Our starting design was a nanobody modelled against NrdH-redoxin from Chloroflexota. It sat with its CDR3 along a strand of the target and its CDR2 against the loop leading into that strand.

The target sequence: MARSFPVGRVDLSKEVVKLRKVKLYALSTCGWCRKTKRFLDANNVDYEYEYVDLLTGNDKVRALAEVEQYNPRKSFPTVVVQNGDTHVVIGYKESRLREVLGL

The starting nanobody: QVQLQESGGGLVQPGGSLRLSCAASGRTSSRSTEGWFRQAPGKGREFVASIRLRNGRTDYTDSVKGRFTISRDNAKNTMYLQMNNLKPEDTATYYCARIDSNGRIRYEYQADHWGQGTQVTVSS

Predicted starting complex, target first:
């Protein structure tokens, strides 16, 4: 027997199960970073991004530490996709991005 | 060219409510993200809330969760910020902002367009 949730209520099962986080670490002057951002926009991917070169203070220290955790060479772009597992795409790699993002 | 114009600021007592509006002129892409920032005297411009136009997803800074609600009327090309249970620390100039991408707004440098600002003062 199937039960539906009432219209207008938050479906907690979907909220818990389908959370995906996409974050792009980039430099504001980087051509490959710009291509990566355009790819994400063109495929309607919701993402967070930071231009690490434009961050200051504690935000910059945090962002550099995060990049190093995922990509020890600290190269850009670096895309981190978290969907229960963590996937890291270093550089502009369209085929890998499609695979990781289910595009 | 995109122009953003805030309205709805004013003087209100603690615990009161205000609704801010941000009217956008010009063509709007569903691949845009809009949001609110605020700046208290002597401080930097801080993120408050955002909404993605494509799917309506919202994000809020922690200090306003449960009190502020961002929404958008796409037919009127107008974004709103409903501010309830206002506190003196919410006193600031509020700015609407837009980026021309699906990226989340978090920082001042990400905005492509800004409004002129509207003052909100919460004082007894």
């Amino acid at each position: 027997m199937a039960r539906s949730f009432p219209v207008g209520r938050v479906d907690l099962s979907k909220e818990v199960v389908k959370l995906r986080k996409v974050k792009l670490y980039a430099l504001s002057t980087c051509g490959w970073c710009r291509k990566t951002k355009r790819f994400l926009d063109a495929n309607n991917v919701d993402y967070e991004y930071e231009y690490v070169d434009l961050l200051t203070g504690n935000d910059k220290v945090r962002a550099l530490a995060e990049v190093e955790q995922y990509n020890p060479r600290k190269s850009f772009p670096t895309v981190v996709v978290q969907n229960g597992d963590t996937h890291v795409v270093i550089g502009y790699k369209e085929s890998r991005l499609r695979e990781v993002l289910g595009l | 060219q995109v122009q953003l114009q805030e309205s709805g600021g004013g003087l209100v007592q603690p615990g009161g409510s205000l609704r801010l509006s941000c009217a956008a002129s010009g063509r709007t892409s569903s691949r845009s993200t809009e949001g609110w920032f605020r700046q208290a005297p002597g401080k930097g411009r801080e993120f408050v809330a955002s909404i993605r136009l494509r799917n309506g997803r919202t994000d809020y800074t922690d200090s306003v969760k449960g009190r502020f609600t961002i929404s958008r009327d796409n037919a009127k090309n107008t974004m709103y910020l409903q501010m309830n249970n206002l506190k003196p620390e919410d006193t600031a100039t509020y700015y609407c902002a837009r980026i021309d991408s699906n990226g989340r707004i978090r920082y001042e440098y990400q905005a492509d367009h800004w409004g002129q600002g509207t003052q909100v003062t919460v004082s007894s």

All structures and outcomes here came from computation, and none from experiment. Numbering ran sequentially along each chain, with no antibody scheme, and residues are the binder's unless assigned to the target.

The site was largely acidic, with tyrosines and leucines mixed in. In CDR2, R52, R54 and N55 converged on target D46. In CDR3, S101 hydrogen-bonded to target K37 and N102 to target D41. R104 formed a salt bridge with target E48, and R106 with target E48 and E50. Y107 hydrogen-bonded to target E50 and R62, while Y109 and Q110 bonded to the strand's backbone.

The first trial, R104L+R106V, was flagged for a large predicted loss of affinity. Both arginines had paired with target glutamates, and with hydrocarbon side chains in their place, no reliable pose emerged. Losing that charge pairing was a plausible cause, though the two edits could not be separated.

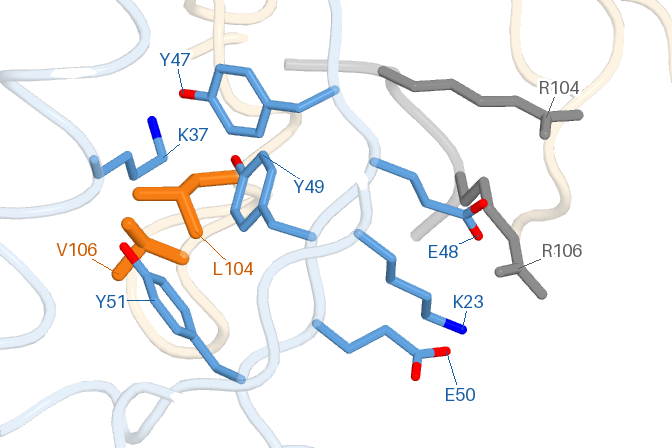
R104L+R106V laid onto the earlier pose near target E48 and E50, with old side chains gray, new ones orange and target residues blue. These views use one predicted model apiece and draw its polar contacts as dashes; some don't hold up in repeat predictions, and the text doesn't count them.

Against the incumbent, still the starting design, G103L lost heavily on predicted affinity. G103 had only grazed target D41, Y47 and Y49, and the leucine variant could not be placed with confidence. Perhaps leucine was too bulky there, or the loop needed glycine's flexibility.

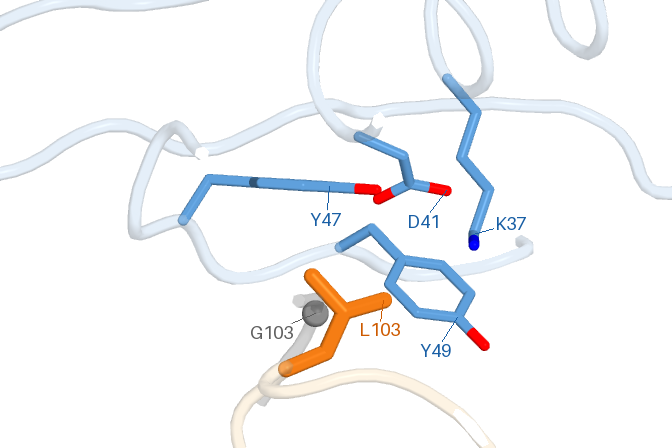
G103L beside target K37, D41, Y47 and Y49.

The S101W+Y107F edits were predicted to hurt binding badly. They removed the hydroxyls available to target K37 at one position and target E50 and R62 at the other, and no convincing pose remained. Lost hydrogen bonds or tryptophan's bulk could each have been responsible.

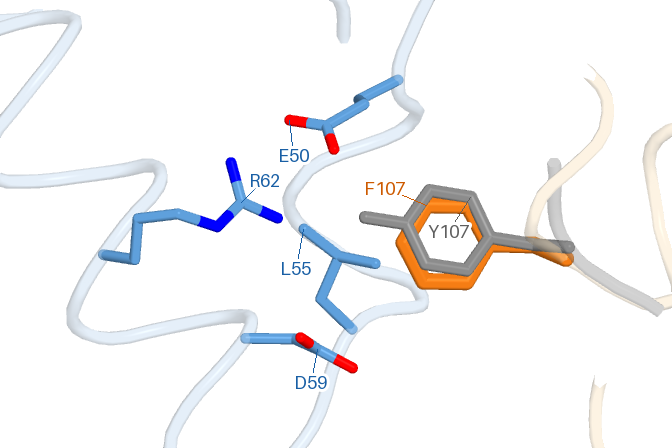
Y107F with target E50, L55, D59 and R62.

The expected effect of R106S was much weaker binding, and the pose became uncertain. R106 had sat near the like charges of target K23 and R62, but had also bridged target E48 and E50. In this design, the attraction apparently outweighed the repulsion.

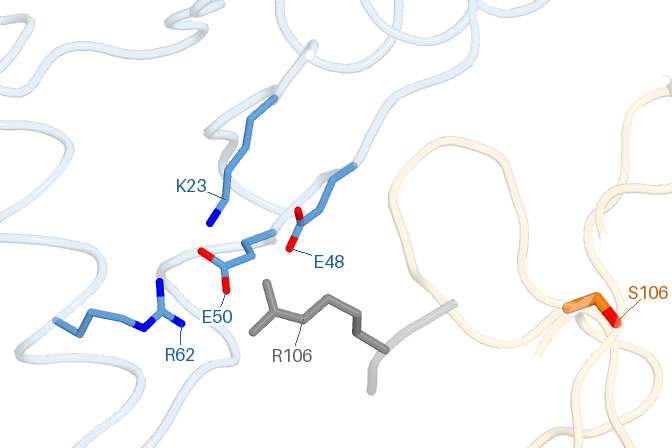
R106S laid onto the earlier pose, with target K23, E48, E50 and R62.

Variant R54F+N55D+Y109I, modelled against the target, showed a loss in affinity. The binder took a different pose. F54 still rested against target N44 but lacked arginine's salt bridge to target D46. D55 gave up the hydrogen bond to that aspartate, and I109 kept none of tyrosine's hold on target Y51, L54 and L55.

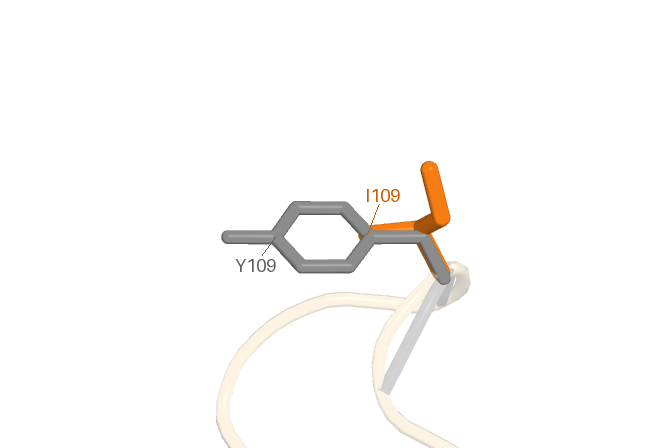
Y109I, with the old binder laid onto the new pose and no target residue close enough to draw.

With R31D+R54N, computed affinity fell sharply. R31, in CDR1, had brushed target D41 and A42, while R54 had paired with target D46. The variant found no dependable pose, possibly because removing positive charges and adding a negative one suited this acidic surface poorly.

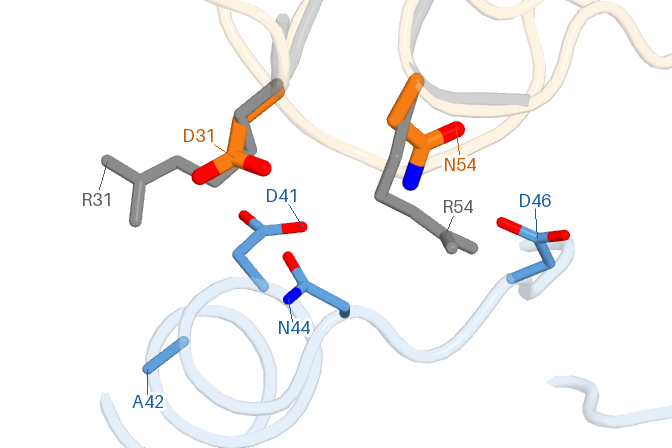
R31D+R54N laid onto the earlier pose near target D41, A42, N44 and D46.

R54Y+G103Q drew a flag for a large predicted affinity loss. No trustworthy complex emerged. Tyrosine could not supply R54's charge to target D46, and glutamine put a long side chain where glycine had skimmed target Y47 and Y49. Either might have sufficed.

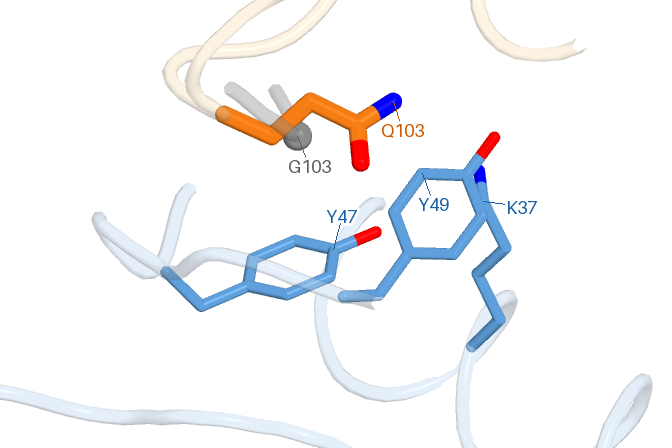
G103Q beside target K37, Y47 and Y49.

Set against the incumbent, G103L+Q110Y lost by a wide margin on modelled affinity. Q110 had lain against target Y49 and bonded to its backbone; the variant had no clear placement. Since G103L alone had already fared badly, this trial said little about tyrosine at 110.

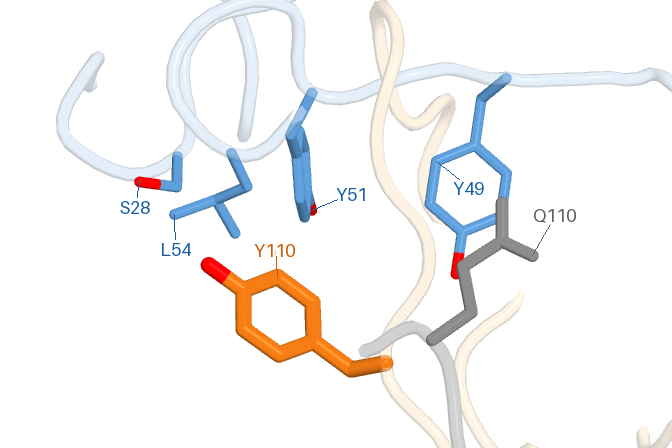
Q110Y laid onto the earlier pose near target Y49, Y51 and L54.

The N102Y+Y107W+Y109F combination greatly hurt predicted binding. It enlarged N102, which had bonded to target D41, and removed the hydroxyls from the tyrosines facing target E50, R62 and Y51. The pose was unresolved, so keeping aromatic rings at 107 and 109 was not enough in this combination.

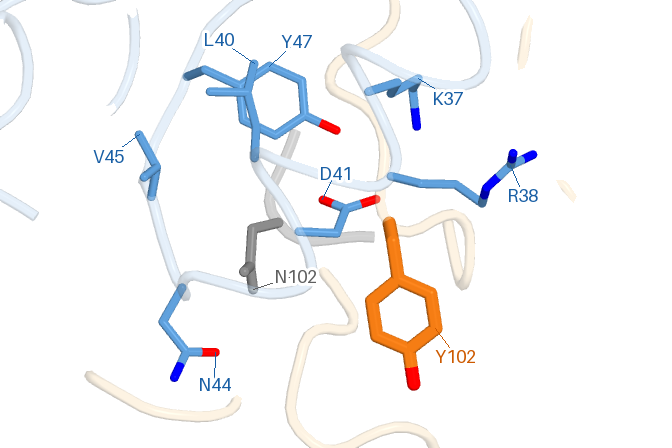
N102Y laid onto the earlier pose among target K37, D41, N44, V45 and Y47.

N102G was expected to make binding far weaker. Asparagine's hydrogen bonds with target D41 gave way to an uncertain pose. Because this edit came alone, it suggested that the side chain mattered, through its own bonding or by steadying the loop.

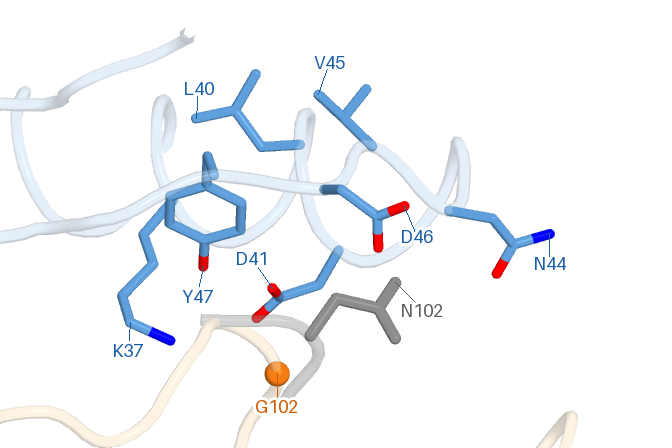
N102G with target D41, N44, V45, D46 and Y47.

Variant R57D+N102M+Q110E came out with a large computed loss in affinity. It placed an acid where R57 had grazed target D46, removed the amide that bonded to target D41, and added another acid against target Y49. With no credible pose to inspect, charge repulsion remained only a reasonable guess.

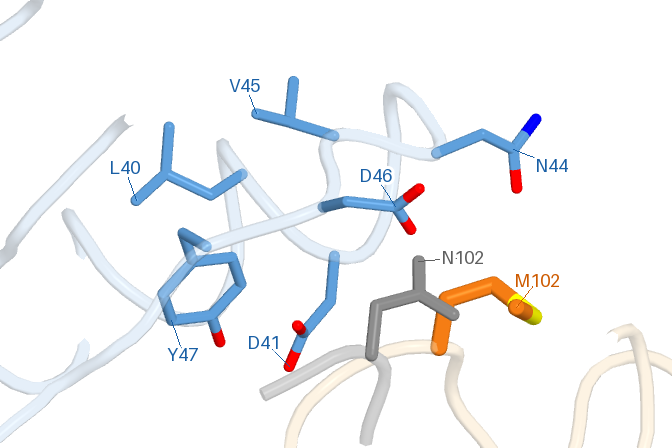
N102M with target L40, D41, N44, V45, D46 and Y47.

With N55T+T58I+G103S, predicted affinity rose. S103 nestled against target Y47 and Y49, which glycine had hardly reached. T55 gave up the hydrogen bond to target D46, and position 58 stayed out of steady contact. Nearby, S101 switched from target K37 to target D41 and Y47, and N102 lost its bonds to target D41. Serine may have fitted where leucine was too large, but no trial isolated it. All three edits were carried forward.

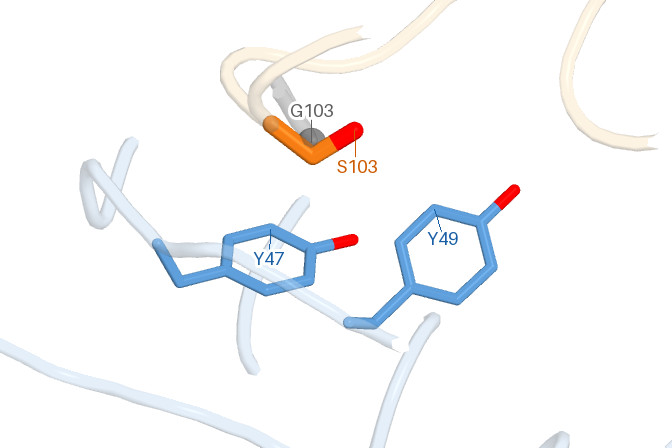
G103S beside target Y47 and Y49.

On this new incumbent, S103D+Y107D was flagged for a steep predicted drop in affinity. Aspartates replaced the serine against target Y47 and Y49 and the ring against target E50 and L55. No reliable pose survived, plausibly because packing was lost and negative charge approached an acidic strand.

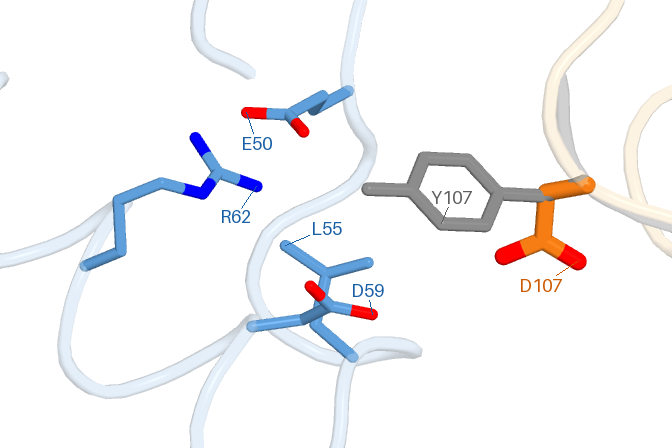
Y107D laid onto the earlier pose near target E50, L55, D59 and R62.

Against the incumbent, T33S won on predicted affinity and was kept. Neither threonine nor serine at this CDR1 position touched the target steadily, so the contacts did not explain why removing a methyl group helped.

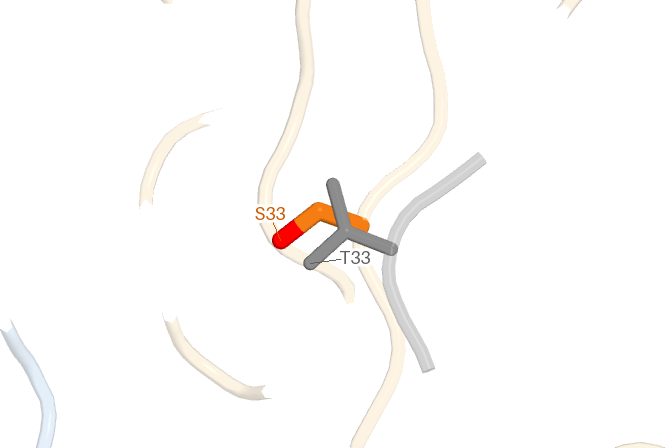
T33S, with no target residue near enough to draw.

The Y109L+Q110L edits severely hurt modelled binding. The original residues had hydrogen-bonded to the backbone of target Y51 and Y49 while also packing against those residues. Leucine side chains offered no such bonds, which may explain why the variant could not be placed reliably.

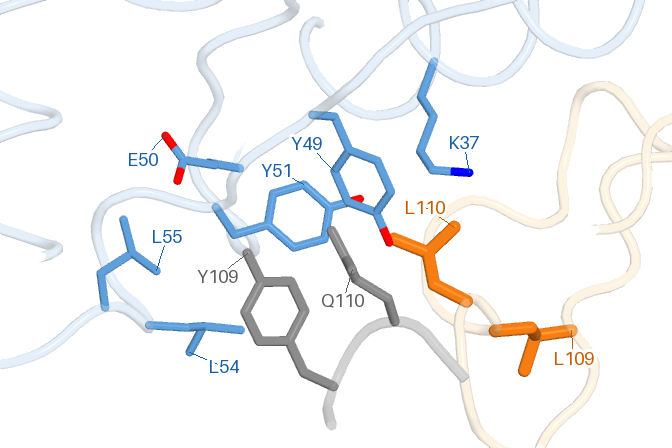
Y109L+Q110L laid onto the earlier pose near target Y49, Y51, L54 and L55.

The predicted effect of R106H+Y107V was much weaker binding. The pose changed, and neither new residue held a steady contact. In the incumbent, R106 had merely sat near the like charge of target R62, whereas Y107 had bonded to target E50 and R62 and leaned on target L55. That made the tyrosine the likelier loss, without proving it.

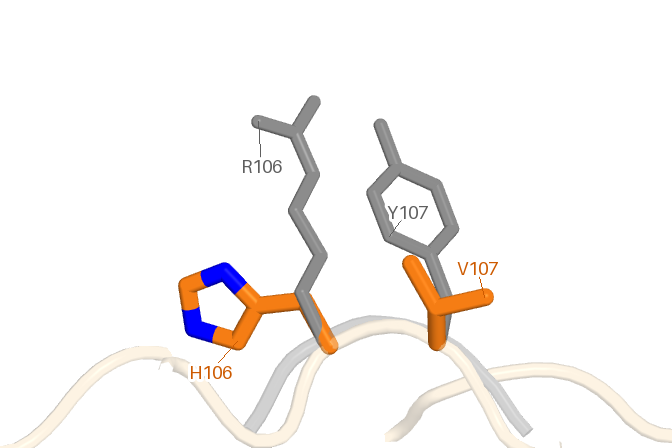
R106H+Y107V, with the old binder laid onto the new pose and no target residue close enough to draw.

Variant S32G+I99T, modelled against the target, showed a gain in affinity and became the incumbent. Neither position, in CDR1 and CDR3 respectively, made steady contact before or after. Elsewhere, R54 regained its salt bridge to target D46, and N102 gained packing and a hydrogen bond at target V45. R52 lost its bond to target Y47, and S101 its bonds to target D41 and Y47. The benefit may have come indirectly, through loop shape.

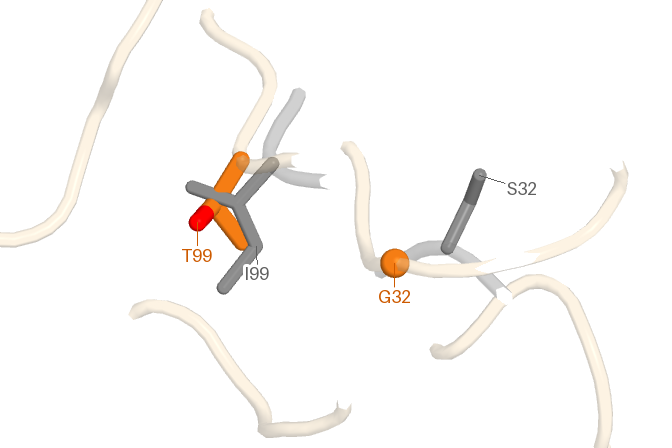
S32G+I99T, with no target residue within drawing range.

With S101K+R104N+Y107H, predicted affinity fell. K101 lay against target D41 instead of bonding to target K37. N104 traded the salt bridge with target E48 for a bond to the backbone of target Y49, and H107 kept only the packing on target L55. N102 also lost hydrogen bonds, and the contacts gained elsewhere apparently did not compensate.

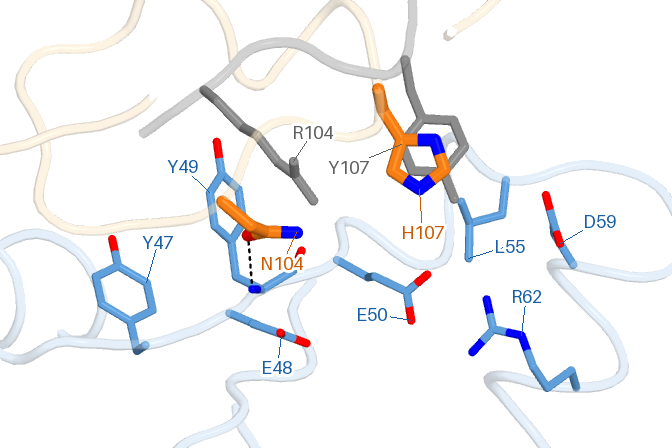
R104N+Y107H with target E48, Y49, E50, L55 and R62.

S101D+Y109F was flagged for a predicted loss of affinity. D101 made a salt bridge with target K37 but sat close to the negative target D41. F109 preserved the packing on target Y51, L54 and L55 while losing the hydrogen bond, and N102 lost bonds to target N44 and D46. These costs seemed to outweigh both the new bridge and a restored backbone bond between R104 and target Y47.

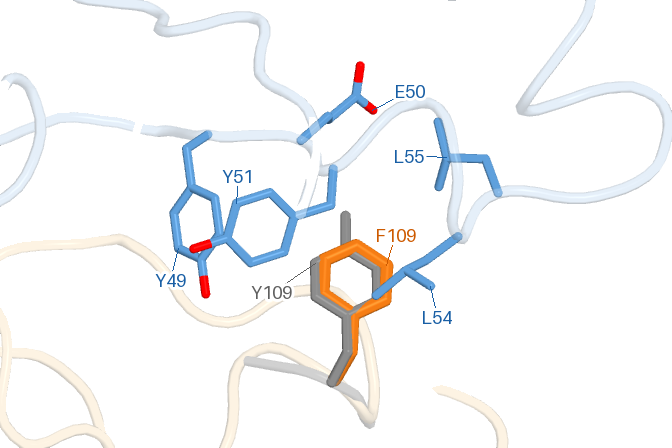
Y109F with target Y49, E50, Y51, L54 and L55.

The best design overall therefore carried S32G+T33S+N55T+T58I+I99T+G103S. It was predicted to bind far better than the start, with a confidently modelled interface.

Its sequence: QVQLQESGGGLVQPGGSLRLSCAASGRTSSRGSEGWFRQAPGKGREFVASIRLRTGRIDYTDSVKGRFTISRDNAKNTMYLQMNNLKPEDTATYYCARTDSNSRIRYEYQADHWGQGTQVTVSS

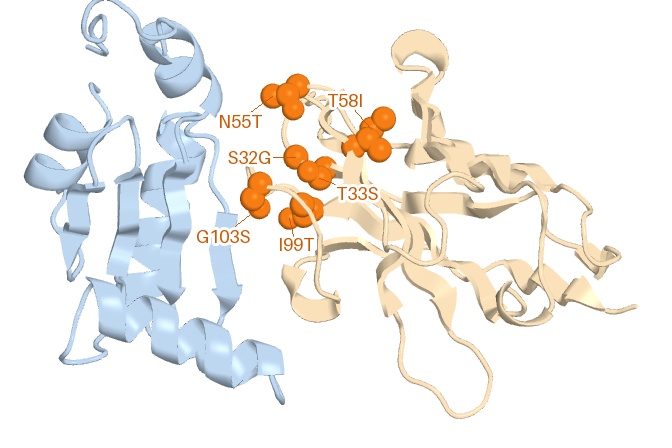
The final complex, with the target pale blue, the binder pale orange and side chains that differ from the start as orange spheres.

So what did this target want? The predictions favored arginines facing its acids: R52 and R54 at target D46, and R57 and R104 at target E48. They favored asparagine at 102, bonding along the target's loop from N44 to Y47, and small serines at 101 and 103, by target K37 and by target Y47 and Y49 respectively. Along the strand, they favored side chains that both packed and hydrogen-bonded: Y107, Y109 and Q110. R106 was worth retaining too, although its early salt bridges did not persist.

The predictions disfavored bulk at 103, glycine at 102, and combinations that added acids or stripped polar groups from the CDR3 anchors. Because many edits came together, those broader warnings were trends rather than verdicts on single residues. The predicted gains came from modest edits beside or away from the main contacts, with the anchors left in place.